# Minibinder design against N-acetylmuramoyl-L-alanine amidase

Target, N-acetylmuramoyl-L-alanine amidase: MAIKIFIDQGHNPGNPNAGAEGNGLYEQDITYEVGRLTAELLRENPEFEVRLSRNTPTEILGTSVASSLRARTDAANSWGADFFISIHANASTIESASGSEGFAYSASSRGYPMGEDILFWLNRATGLENRGMSVRPTLWVLRKSAMPAVLIELGFITNASDAALMSEDPGAFATGIYNGIQEYYGFLSR

Starting binder: MREEILEKLREFAREYGRGFRLEDLNNALADFDVDVVAYFRDDDELVFYVRDPGGRVERYVVPAP

All structures and outcomes here came from computed predictions of the interface, not from measurement.

1. The binder received histidine in place of Arg21, asparagine in place of Asp31 and tyrosine in place of Arg51. Predicted affinity was lower than for the parent, the best design so far. Asp31 had formed salt bridges with target Arg143 and Lys144, so losing its charge may have mattered, but the variant could not be placed confidently.

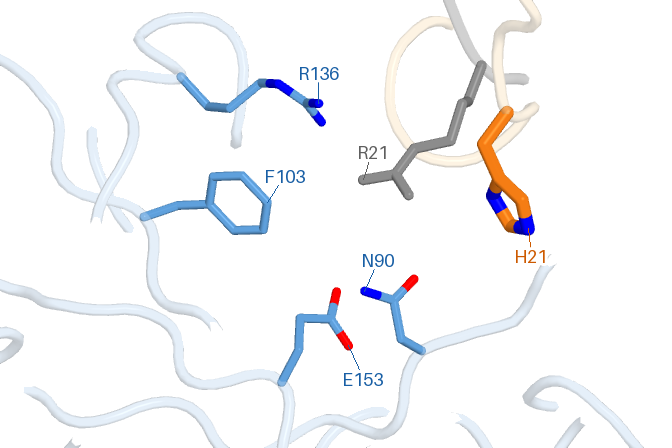
Histidine in place of Arg21, overlaid on the parent's pose near target Arg136 and Glu153, with the old side chain gray, the new one orange and target residues blue. The close-ups each come from a single predicted structure, whose polar contacts are dashed; the text counts only contacts that most of the models share.

2. With glutamate in place of Asp31 alone, the predicted effect was negative. No reliable pose emerged even though the charge was kept, suggesting that side-chain length also mattered beside target Arg143 and Lys144.

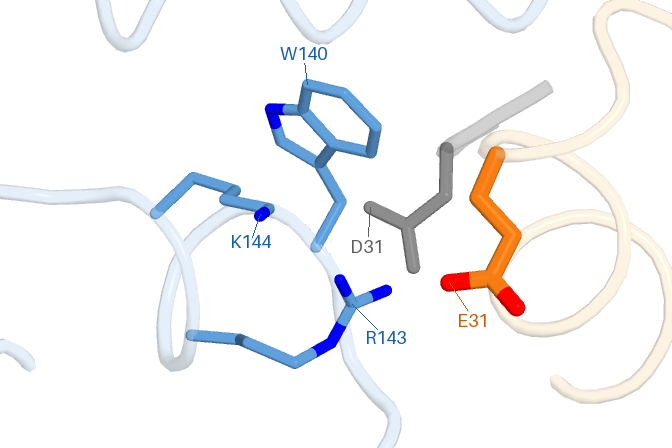
Glutamate in place of Asp31, with target Arg143 and Lys144.

3. Glutamine in place of Asn27 outperformed the parent in silico and was carried forward. Asn27 had packed against target Leu139 and hydrogen-bonded to the target backbone at Trp140. Gln27 kept both contacts, added packing against target Leu69, Trp140 and Val141, and bonded to the Val141 backbone too. Its extra methylene probably let the amide reach further into this hydrophobic patch.

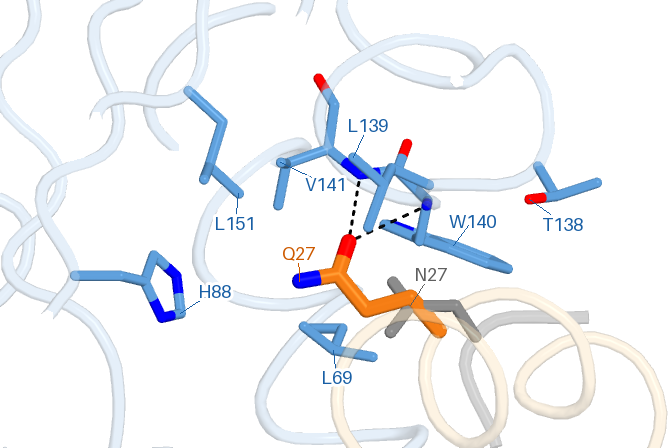
Glutamine in place of Asn27, with target Leu69, Leu139, Trp140 and Val141.

4. Glutamate in place of Gln27, serine in place of Asp35 and phenylalanine in place of Val36 were predicted to destabilize the complex greatly. The binding mode was unresolved. Glutamate cannot donate hydrogen bonds to the target backbone as glutamine can, a plausible cause, although the edits also replaced Asp35, which had rested against target Val65.

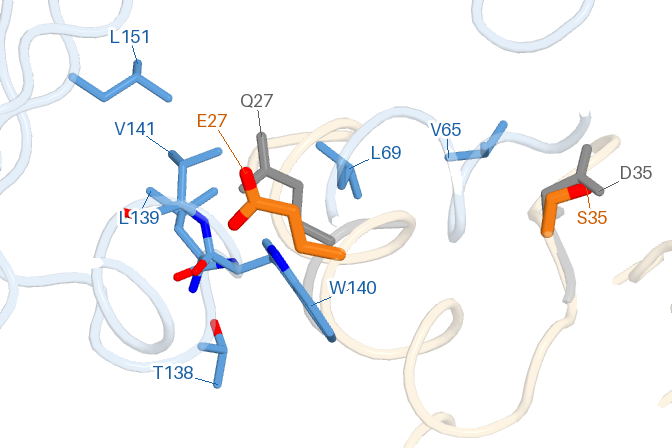
Glutamate in place of Gln27 and serine in place of Asp35, overlaid on the parent's pose near target Val65 and Trp140.

5. Aspartate in place of Arg18 and glycine in place of Asp43 had a positive predicted effect, and both were kept. Neither loop position had a lasting target contact before or after. Elsewhere, binder Asn26 gained packing against target Val65 and binder Asp31 a salt bridge to target Lys144, but the contacts did not directly explain the gain.

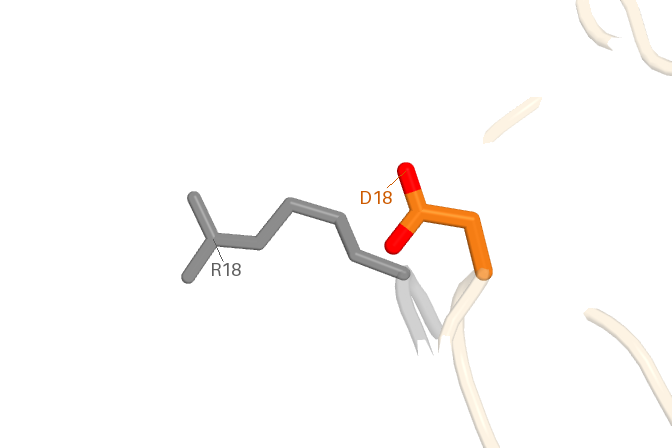
Aspartate in place of Arg18, with no target residue close enough to draw.

6. With aspartate in place of Glu23, glycine in place of Ala28 and tyrosine in place of Asp35, predicted affinity was much lower. The model found no dependable pose. Shortening Glu23 may have broken its hydrogen bond to target His88, and glycine may have loosened the second helix where its backbone bonded to target Arg143.

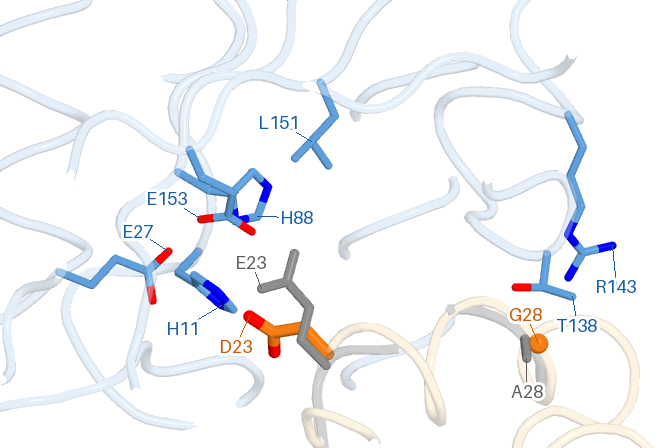
Aspartate in place of Glu23 and glycine in place of Ala28, overlaid on the parent's pose near target His88 and Arg143.

7. Glutamine in place of Phe12, serine in place of Glu23 and tryptophan in place of Gln27 made binding far less likely, by the model. All three original residues had touched the target, and the variant's placement was uncertain. An indole may have been too bulky for the space by target Leu69 and Trp140.

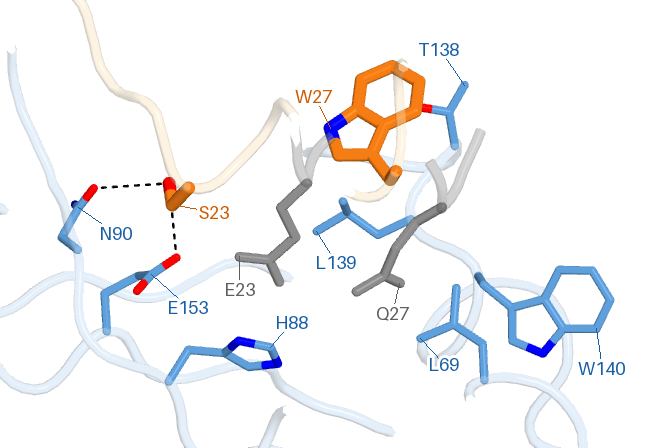
Tryptophan in place of Gln27 and serine in place of Glu23, with target Leu69, His88 and Trp140.

8. A variant with arginine in place of Glu11, leucine in place of Glu15 and glutamine in place of Asn26 far outperformed the parent in silico and replaced it. Arg11 made no stable contact, Leu15 grazed target Thr138, and Gln26 touched target Val65 more lightly than Asn26 had. The benefit may have been indirect, since binder Tyr16 gained a hydrogen bond to target Thr138 and binder Arg21 now lay against target Phe103. No single edit could be credited.

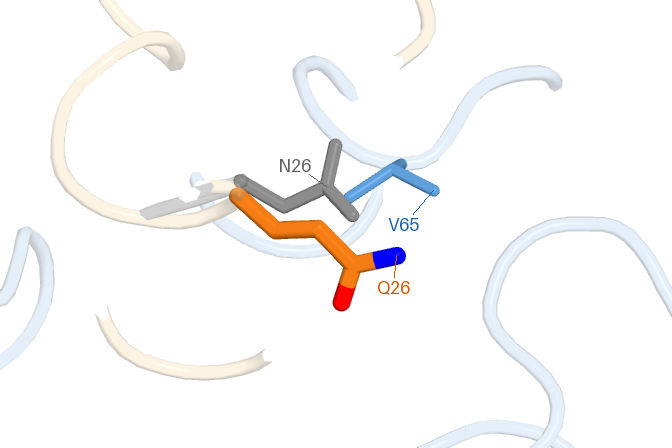
Glutamine in place of Asn26, with target Val65.

9. For glutamate in place of Asp24, serine in place of Asp31 and methionine in place of Phe32, the predicted effect was strongly negative. No convincing complex was modelled. Asp24 and Asp31 had paired with target Arg136 and Arg143 respectively, so lengthening one acid and removing the other may have disturbed both salt bridges.

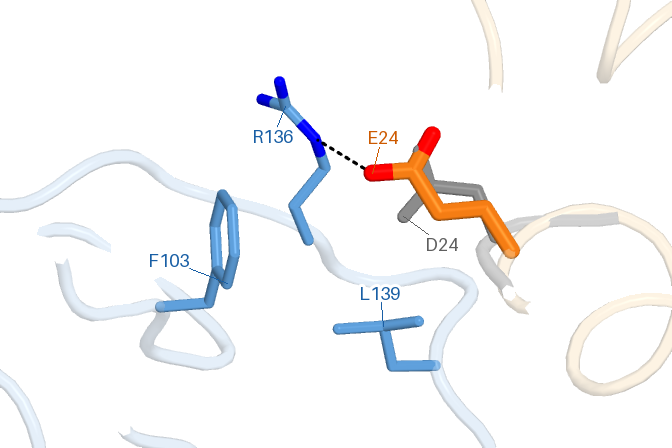
Glutamate in place of Asp24, with target Phe103, Arg136 and Leu139.

10. Phenylalanine in place of Glu23, isoleucine in place of Asp24 and glutamate in place of Ala28 gave much lower predicted affinity. The new residues packed against target His88, Leu139 and Thr138 respectively. That apparently did not repay the lost hydrogen bonds to target His11 and Arg143 and the lost salt bridge to target Arg136.

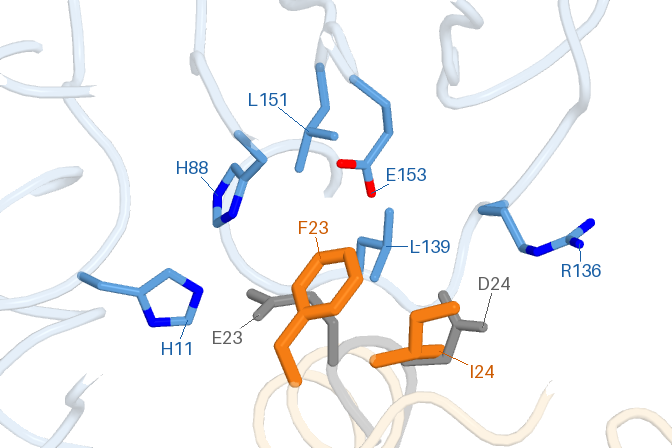
Phenylalanine in place of Glu23 and isoleucine in place of Asp24, with target His11, His88 and Arg136.

11. Tyrosine in place of Asp31, on its own, was predicted to destabilize the complex severely. Asp31 had made a backbone hydrogen bond to target Arg70 and a salt bridge to target Arg143. The new pose was unreliable, but a large neutral ring presumably suited this basic patch poorly.

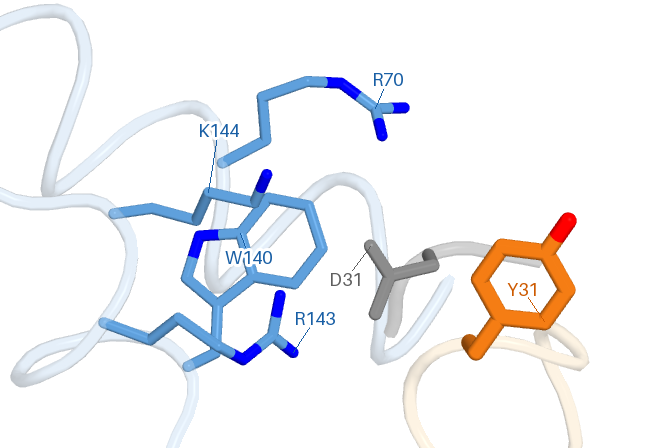
Tyrosine in place of Asp31, with target Arg70, Arg143 and Lys144.

12. With asparagine in place of both Gln26 and Gln27, the variant underperformed by a wide margin in silico. Asn26 packed against target Val65, but Asn27 lacked glutamine's packing against target Leu69 and Trp140 and its bond to the target backbone at Val141. Binder Arg21 also lost target Phe103 and Glu153. This fitted variant 3, though either edit could have contributed.

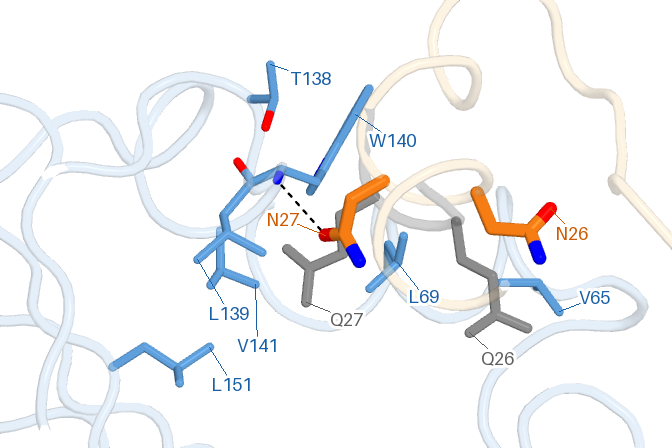
Asparagine in place of Gln26 and Gln27, with target Val65, Leu69 and Val141.

13. Methionine in place of Lys8, leucine in place of Phe12 and serine in place of Gln27 lowered predicted affinity. Met8 removed a positive charge near target Arg143, and Leu12 packed against target Thr138. Ser27 still bonded to the target backbone at Trp140 but no longer reached target Leu69 or Val141, which probably outweighed those changes.

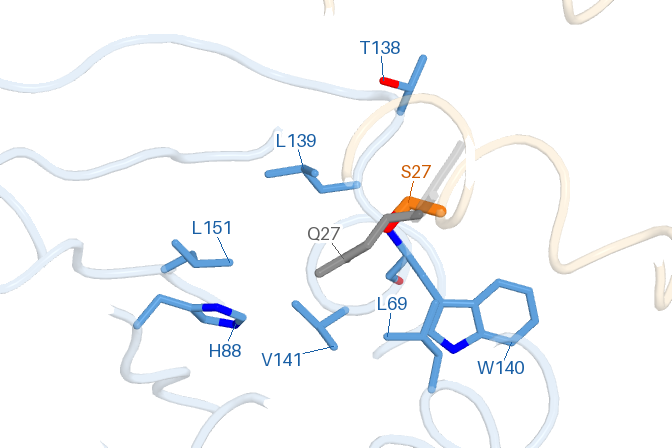
Serine in place of Gln27, with target Leu69, Trp140 and Val141.

14. Asparagine in place of Glu23 and leucine in place of Gln26 left predicted affinity about unchanged, and the parent was retained. Asn23 traded a hydrogen bond to target His11 for glancing contacts, while Leu26 only brushed target Val65 and Leu69. Neither original side chain therefore seemed essential.

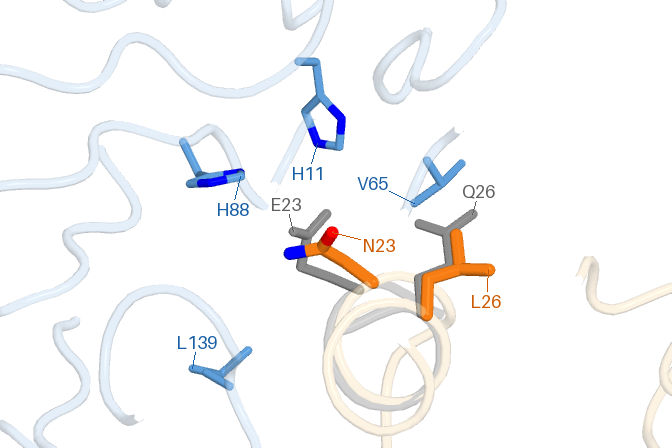
Asparagine in place of Glu23 and leucine in place of Gln26, with target His11 and Val65.

15. Given serine in place of Phe12, histidine in place of Arg21 and methionine in place of Gln27, the design was far less likely to bind, by the model. It had no trustworthy pose. Methionine lacks an amide for bonding to the target backbone, and histidine probably could not reproduce Arg21's salt bridge to target Glu153.

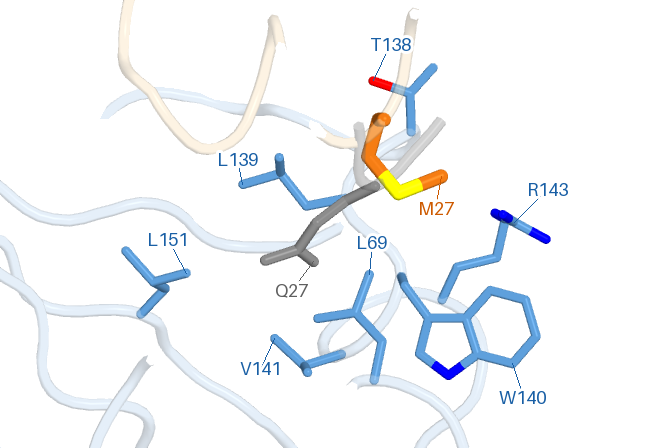
Methionine in place of Gln27, with target Leu139, Trp140 and Val141.

16. Glutamate in place of Lys8 and isoleucine in place of Ala30 had a large negative predicted effect. Ala30 had sat against target Ala66 and Trp140, where a branched side chain may not have fitted. With two edits and an uncertain pose, the cause remained open.

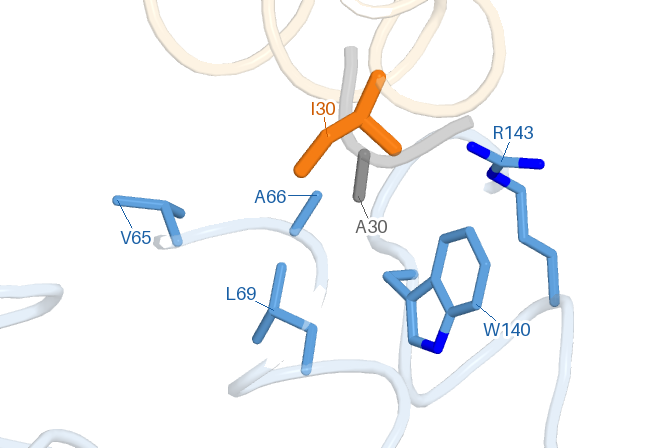
Isoleucine in place of Ala30, with target Ala66 and Trp140.

17. Serine in place of Ala28, leucine in place of Ala30 and histidine in place of Phe32 greatly underperformed in silico. Leu30 still packed against target Ala66 and Trp140, but binder positions 28 and 30 lost their backbone hydrogen bonds to target Arg143 and Arg70, and His32 made no lasting contact. Larger side chains may have shifted the helix.

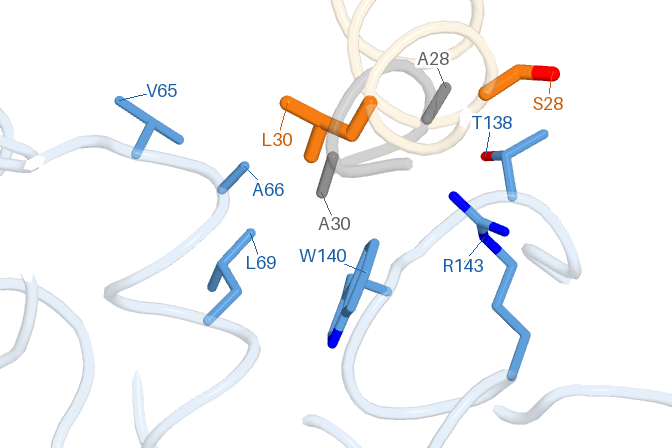
Leucine in place of Ala30 and serine in place of Ala28, with target Ala66, Trp140 and Arg143.

18. With arginine in place of Gln27 as the only edit, predicted affinity fell sharply. The model could not settle on a pose. A long, charged side chain was probably ill suited to the space glutamine had filled among target Leu69, Leu139 and Trp140.

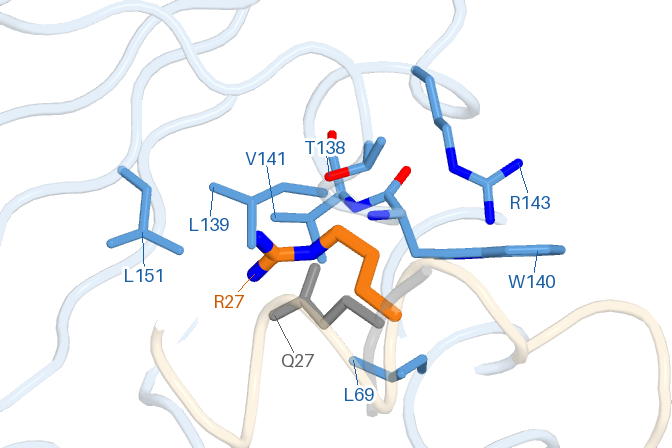
Arginine in place of Gln27, overlaid on the parent's pose near target Leu69, Leu139 and Trp140.

The best design combined the edits of variants 3, 5 and 8, giving Arg11, Leu15, Asp18, Gln26, Gln27 and Gly43. It far outperformed the starting binder in silico, and its interface was predicted with confidence.

Final binder: MREEILEKLRRFARLYGDGFRLEDLQQALADFDVDVVAYFRDGDELVFYVRDPGGRVERYVVPAP

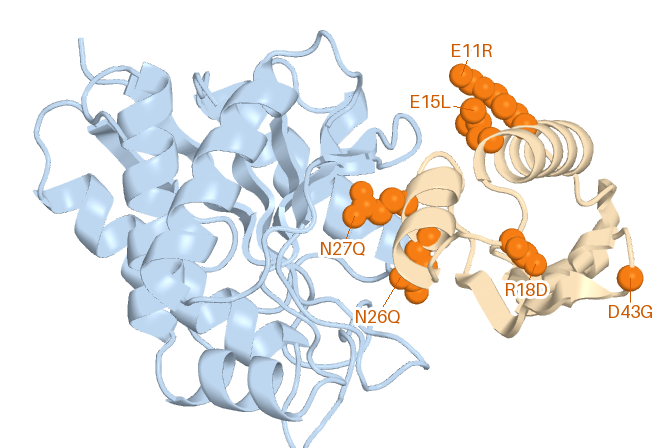
The final complex, with the target pale blue, the binder pale orange and side chains that differ from the start as orange spheres.

The predictions most clearly favored glutamine at binder position 27, packed against target Leu69, Leu139 and Trp140 and hydrogen-bonded to the target backbone at Trp140 and Val141. Around it they favored short acids, with binder Asp24 facing target Arg136 and binder Asp31 facing target Arg143, and small alanines at 28 and 30, whose backbones bonded to target arginines. Binder Tyr16 added aromatic packing and a hydrogen bond at target Thr138, while binder Arg21 engaged target Phe103 and Glu153. Binder positions 23 and 26 tolerated some change.

The predictions disfavored shorter, charged or hydrophobic replacements for Gln27, and every replacement tried for Asp31, even glutamate. Replacing Arg21, Asp24 or Ala28 and enlarging Ala30 also looked unfavorable, although that evidence came only from combined edits.